Scientist: The target is a putative addiction module antidote protein from a Dependentiae bacterium, and the site is a mostly helical surface with adjoining loops.

The target sequence: MTRKKRAYRNLQELIADNVQDPQEAAAYLKAALEDEDERVFLLALRDVLEARGGGISDLAQSTGLNKQNLYRMLSKKGNPRLTSLKMVLHSIGFEMDIKPLKK

The starting nanobody: QVQLQESGGGLVQAGGSLRLSCAASGYPISKMIMGWYRQAPGKEREFVAAILAGDYTNYADSVKGRFTISRDNAKNTVYLQMNSLKPEDTAVYYCAAGSLANFSEQYWGQGTQVTVSS

Backbone model:
């Protein structure tokens, strides 16, 4: 039974709730990936991972990866290997898709 | 450290349009989640719209199709285009900013009054 309600939700809480829907999570990650700064995508991926259930801790347990390494990989100084990025995406139900540039 | 200043509010007849602006200083809005909230007299403040990295947008159901959030990163300014205004849209509108890197930080402007007469 949940009875708590704030007067309003902040922006981050709204995003966390919205990304429970896989379509909204994909849209959020796609928008972040389009930023010129690739670190925006890594931070958005961390946010989605943290918002959807078990977060980084659950991913570390299920993959055997070190929790601190996952935080470092998804930080502003992170540079994940492609295989690690695929693993994170698959853990939250996503995969990469390649589309040709139109211009 | 982030300062937000809204403008563009006013009195408008039902069915009319207004465009709100939110000028930001102290940090690039390109690295923040930007949004609009509103508070009508006697009611709780409620979410209206947000614009995220990559210009993905999110809207409250009550404003979808009528309101459009956008931004100009070069001017460090966020906009809310409000069309087909209804008397129930009457409220003080607040610009809000939140960091992608820190969910606990959210900044507010002073608010701008929008009044929609029937």

Where do they meet?

Colleague: Numbering each chain sequentially, with no antibody scheme, the binder's framework lies against target A7 to L11, while its CDR loops reach target Q12, I15, N18, Y28 and D47. The structures and binding changes all come from computed predictions for each variant, not from measurement.

Scientist: Binder N102 has no stable contact, while Q106 rests on target N10 and L11, hydrogen-bonding to the latter's backbone. What happens to binding with N102H and Q106G?

Colleague: It likely stays put, so the start remains the incumbent. H102 grazes target L43, G106 loses contact, and the pose shifts. New bonds from binder Y37 to the target backbone may compensate.

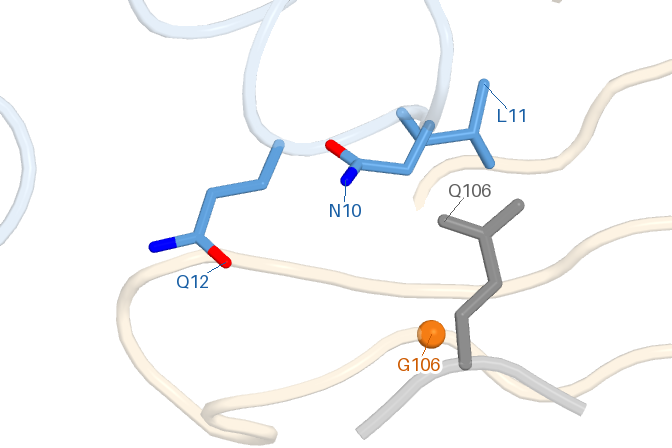
Q106G is shown near target N10, L11 and Q12, with the old side chain gray, the new orange and target residues blue. These views use one predicted model apiece and draw its polar contacts as dashes; only those that persist from model to model count as bonds in the text.

Scientist: Binder I33 contacts target L11 and I15, G98 grazes L11, and F103 meets Q12 and D47. How would I33W, G98D and F103N change engagement?

Colleague: Predicted engagement is about unchanged, and the incumbent stays. W33 adds target Q12 and D98 hydrogen-bonds to it, perhaps offsetting N103's loss of contact.

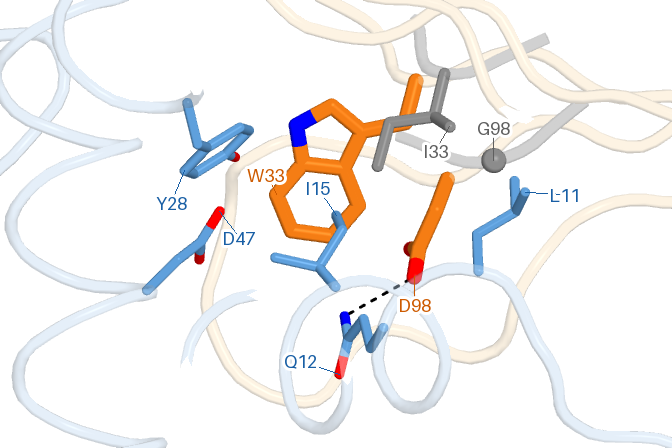
I33W and G98D are shown with target L11, Q12 and I15.

Scientist: Binder L52 lies against target I15 and Y28, and A101 brushes L43 and R46. Any binding benefit from L52G and A101S, plus F103L beside target Q12 and D47?

Colleague: No predicted benefit or harm, so none is kept. G52 loses contact, S101 only skims the target, and L103 preserves phenylalanine's contacts, suggesting the ring is dispensable.

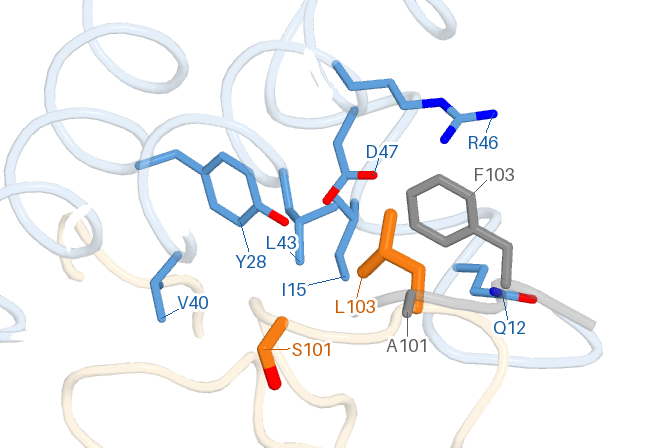
F103L and A101S are shown with target Q12, V40, L43 and D47.

Scientist: Binder A53 lightly touches target A31, A32 and V40, while L100 skims Y28, V40, R46 and D47. Would A53L and L100M, with F103K beside target Q12 and D47, tighten or loosen the grip?

Colleague: Tighten it greatly, in the prediction, making this candidate the incumbent. L53 settles against target Y28 and A32, and M100 against L43 and A44. K103 forms a salt bridge with target D47, and binder K31 gains one with target D35. Fuller hydrophobic packing and paired charges probably both help, though no substitution is isolated.

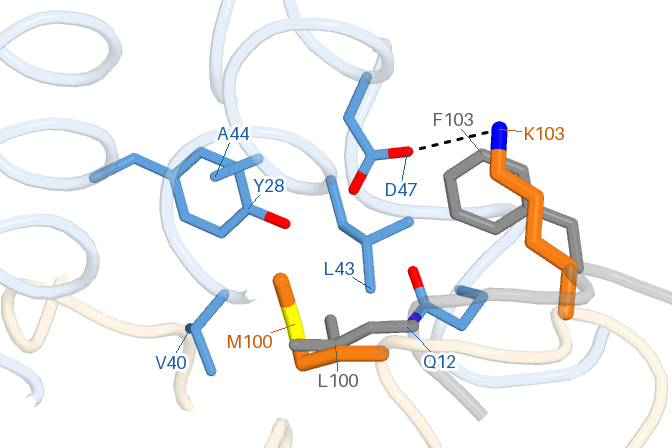
L100M and F103K are shown with target Q12, L43, A44 and D47.

Scientist: Binder N58 hydrogen-bonds to target N18, and M100 now covers L43 and A44. Do N58D and M100W strengthen binding?

Colleague: No, predicted binding gets much weaker. D58 keeps the bond, but W100 only grazes target D47, and binder K31 loses its salt bridge. The rigid indole may not fit where flexible methionine does.

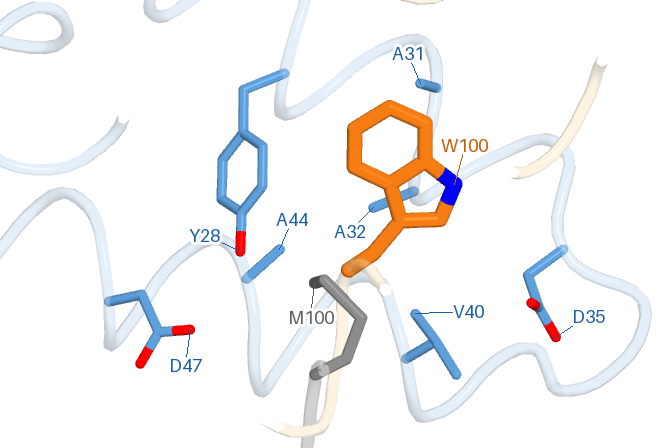
M100W is shown with target V40, A44 and D47.

Scientist: Binder L53 sits against target Y28 and A32, and G98 brushes L11 and Q12. What happens to binding with L53I and G98R?

Colleague: It likely goes down. I53 trades target A32 for A31. R98 packs against target L11 and Q12, but binder S99 loses its backbone bond to Q12. Either altered branching or arginine's bulk could disturb the fit.

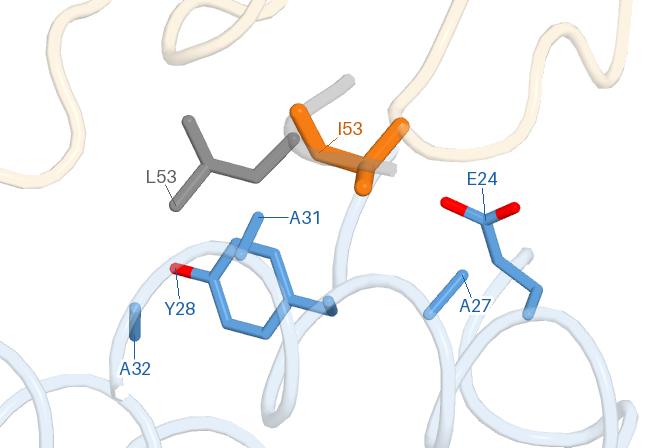
L53I is shown with target Y28, A31 and A32.

Scientist: Binder I33 contacts target L11, Q12 and I15, G54 skims A27 and A31, and Y56 covers E24 and A27. How would I33K, G54D and Y56F change engagement?

Colleague: They weaken modelled engagement. K33 hydrogen-bonds to target Q12, and F56 meets N18 and E24. However, K33 brings charge to a hydrophobic patch and D54 approaches the negative target E24, both plausible costs.

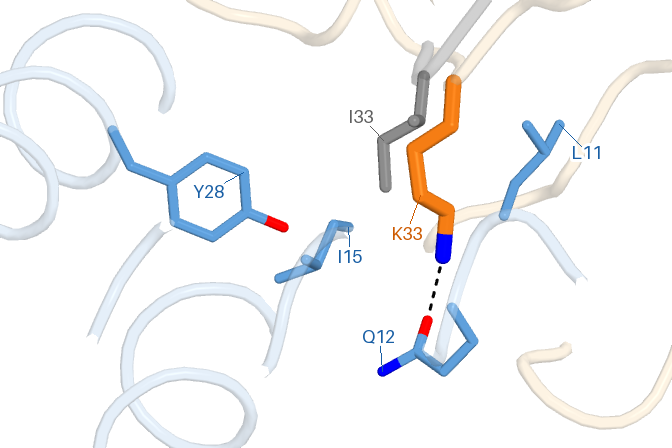
I33K is shown with target L11, Q12 and I15.

Scientist: At the base of CDR3, binder A96 and A97 just reach target L11. Any binding benefit from A96Y and A97F?

Colleague: None, they are a large predicted liability. No reliable pose emerges, so contacts cannot explain it. Two aromatic rings might crowd the loop's base.

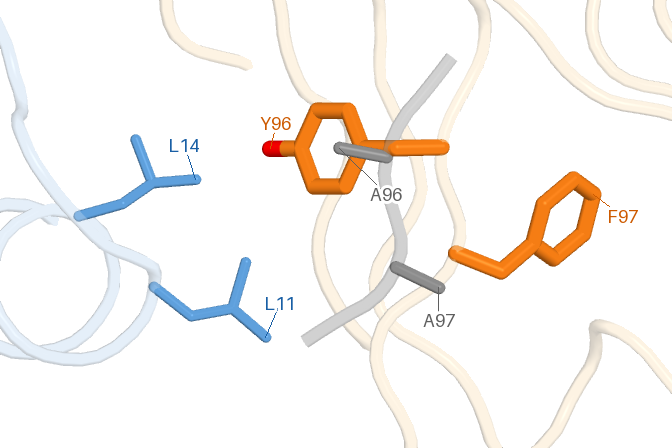
A96Y and A97F are shown with target L11 and L14.

Scientist: Binder T57's backbone bonds to target N18, and Q106 holds N10 and L11. Would T57N and Q106T tighten or loosen the grip?

Colleague: Likely loosen it. N57 loses contact, T106 only brushes its partners, and binder K31's salt bridge disappears. The lost hydrogen bonds may contribute, though the earlier Q106G candidate tolerates losing one.

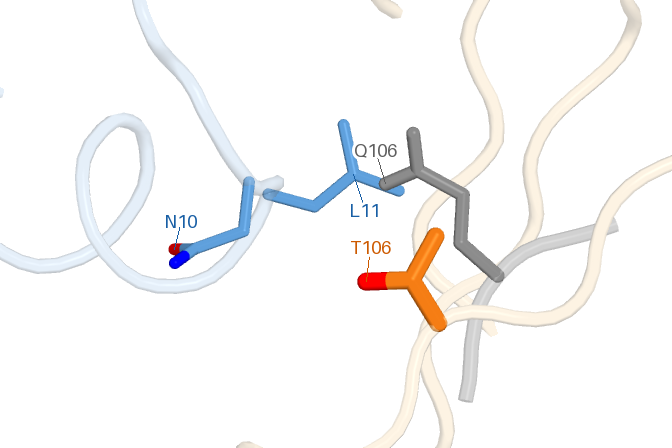
Q106T is shown with target N10 and L11.

Scientist: Binder L52 now rests on target N18, S99's backbone bonds to Q12, and S104 grazes N10. Do L52T, S99R and S104A strengthen binding?

Colleague: No, binding is expected to weaken. T52 and R99 barely reach their partners, A104 has none, and binder K103 stops packing against target Q12. Thinner contact around target Q12 and N18 may be responsible.

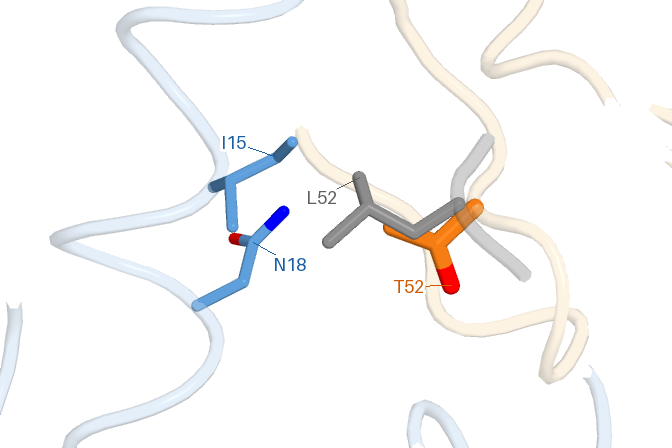
L52T is shown with target I15 and N18.

Scientist: Binder M34 grazes target L11, G54 skims A27 and A31, and G98 brushes L11 and Q12. What happens to binding with M34F, G54M and G98I?

Colleague: It likely goes down. M54 and I98 pack more fully, while F34 stays marginal. Binder I33 loses target L11, and binder S99 and K103 lose contacts with Q12, so the added bulk may displace its neighbours.

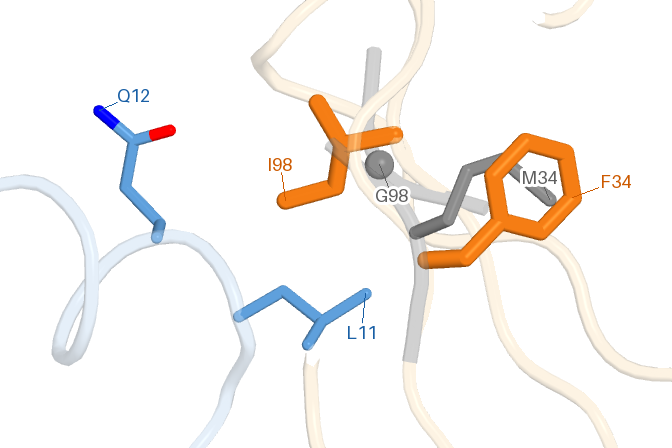
G98I and M34F are shown with target L11 and Q12.

Scientist: Binder G35 and G98 lightly touch target L11, G98 also reaches Q12, and M100 covers L43 and A44. How would G35A, G98Q and M100N change engagement?

Colleague: They weaken predicted engagement. A35 meets target L11, Q98 bonds to Q12, and N100 to V40's backbone, but the pose shifts and binder K31's salt bridge breaks. Polar asparagine may suit this hydrophobic surface less than methionine.

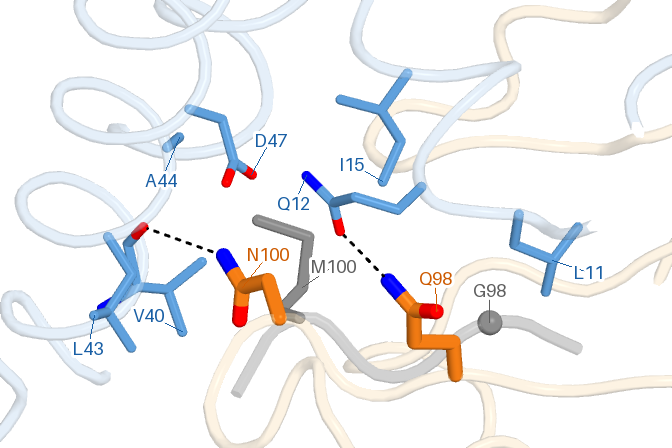
M100N and G98Q are shown with target L11, Q12, V40 and L43.

Scientist: In CDR2, binder L52 contacts target N18, and Y56 covers E24 and A27. Any binding benefit from L52D and Y56S?

Colleague: Yes, a predicted benefit, and this candidate becomes the incumbent. D52 hydrogen-bonds to target N18 and lies against Y28, S56 meets N18 and E24, and binder N58 gains target L14. Compact polar groups plausibly suit the amide of N18.

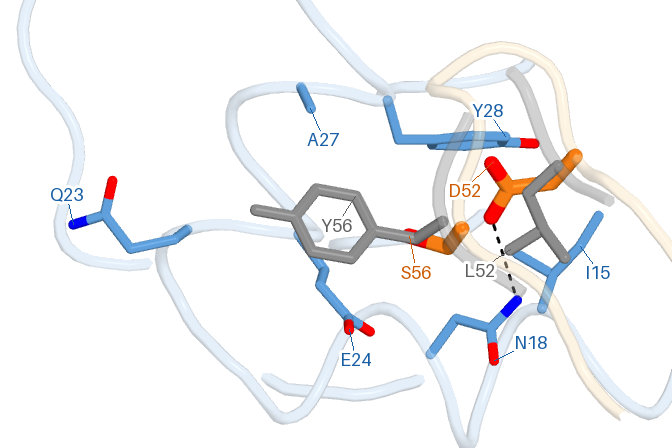
Y56S and L52D are shown with target N18, E24 and Y28.

Scientist: Binder P28 has no lasting contact, G98 brushes target L11 and Q12, and A101 skims L43 and R46. Would P28T, G98L and A101L tighten or loosen the grip?

Colleague: Likely tighten it, so all three join the incumbent. T28 stays out of contact, while L98 packs against target L11 and Q12. L101 meets target R39 and V40, and its backbone bonds to K76. The added packing may outweigh backbone bonds lost by binder Y37 and S99. Other residues at 98 reach the same partners in candidates that do not improve, so filling that space seems insufficient alone.

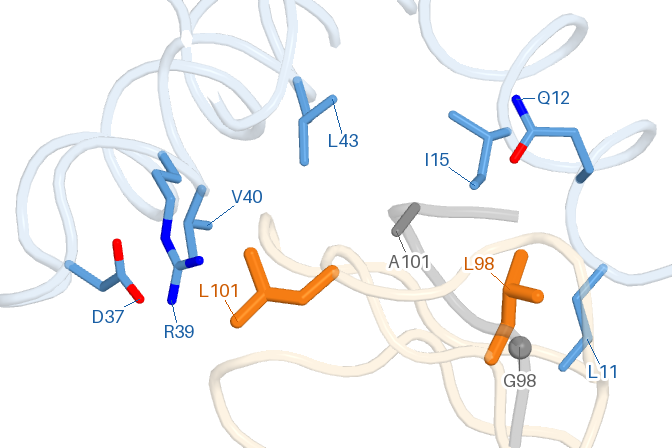
A101L and G98L are shown with target L11, Q12, R39 and V40.

Scientist: Binder I33 contacts target L11 and I15. Binder D52 and N58 both bond to target N18, touching Y28 and L14 respectively. Do I33F, D52F and N58V strengthen binding?

Colleague: No, computed binding gets far weaker. F33 trades target L11 for Y28, F52 covers L14, I15 and N18, and V58 only grazes N18. Covering that amide while removing both hydrogen bonds is probably costly.

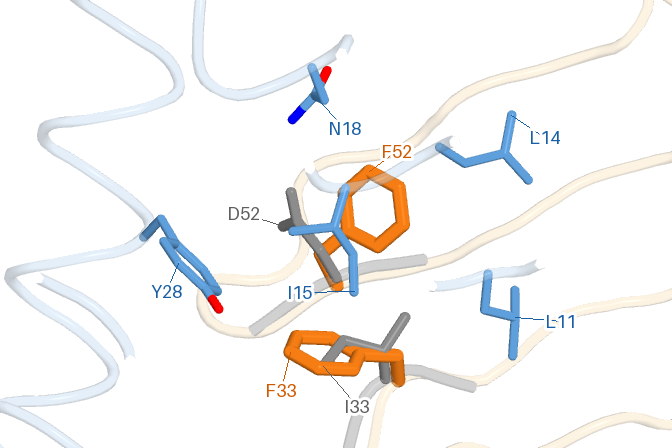
I33F and D52F are shown with target I15, N18 and Y28.

Scientist: Binder I33 still rests on target L11 and I15, and E105 has no regular partner. What happens to binding with I33V and E105Y?

Colleague: It likely stays put, as does the incumbent. V33 keeps both partners and adds target L14, Y105 remains unengaged, and framework contacts rearrange. The smaller hydrophobic side chain appears sufficient.

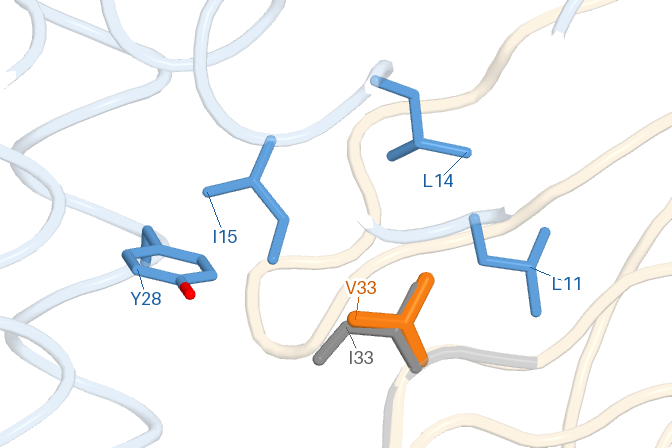
I33V is shown with target L11, L14 and I15.

Scientist: Binder D52 holds target N18 and Y28, G54 skims A27, Y28 and A31, and T57 grazes N18. How would D52Y, G54Y and T57Q change engagement?

Colleague: They sharply weaken predicted engagement. Y54 bonds to target N18 and E24, but Y52 lacks aspartate's bond, Q57 loses contact, and binder L53 leaves target Y28 and A32. The two rings may crowd CDR2 out of position.

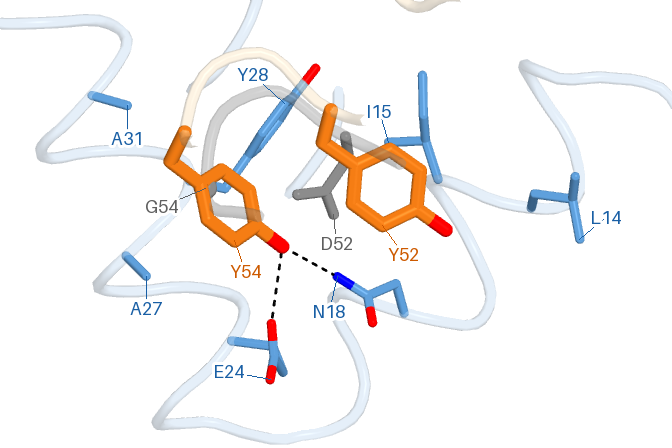
G54Y and D52Y are shown with target N18, E24 and Y28.

Scientist: Which candidate is best overall?

Colleague: The incumbent carrying P28T, L52D, A53L, Y56S, G98L, L100M, A101L and F103K. Its predicted binding is far better than the start's, with moderate confidence in the interface.

Its sequence: QVQLQESGGGLVQAGGSLRLSCAASGYTISKMIMGWYRQAPGKEREFVAAIDLGDSTNYADSVKGRFTISRDNAKNTVYLQMNSLKPEDTAVYYCAALSMLNKSEQYWGQGTQVTVSS

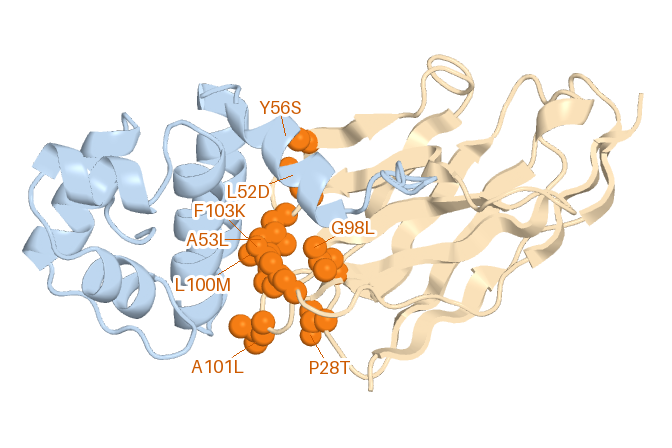
The final complex is shown with the target pale blue, the binder pale orange and substituted side chains as orange spheres.

Scientist: What does this target want from a binder?

Colleague: The predictions favor nonaromatic hydrophobic side chains on its helices: binder I33 or V33 on target L11 and I15, L98 on L11, L53 on Y28 and A32, M100 on L43 and A44, and L101 on V40. They also favor compact polar residues at binder 52, 56 and 58 around target N18, and lysines at binder 31 and 103 facing target D35 and D47. Binder Y37, R45, Q106 and W108 hold the target's Y8 to L11 stretch.

They disfavor aromatics at binder 52 or at 96 and 97 together, tryptophan or asparagine at 100, an acid near target E24, and bulk that displaces existing contacts. Because the substitutions come in groups, each preference remains an inference.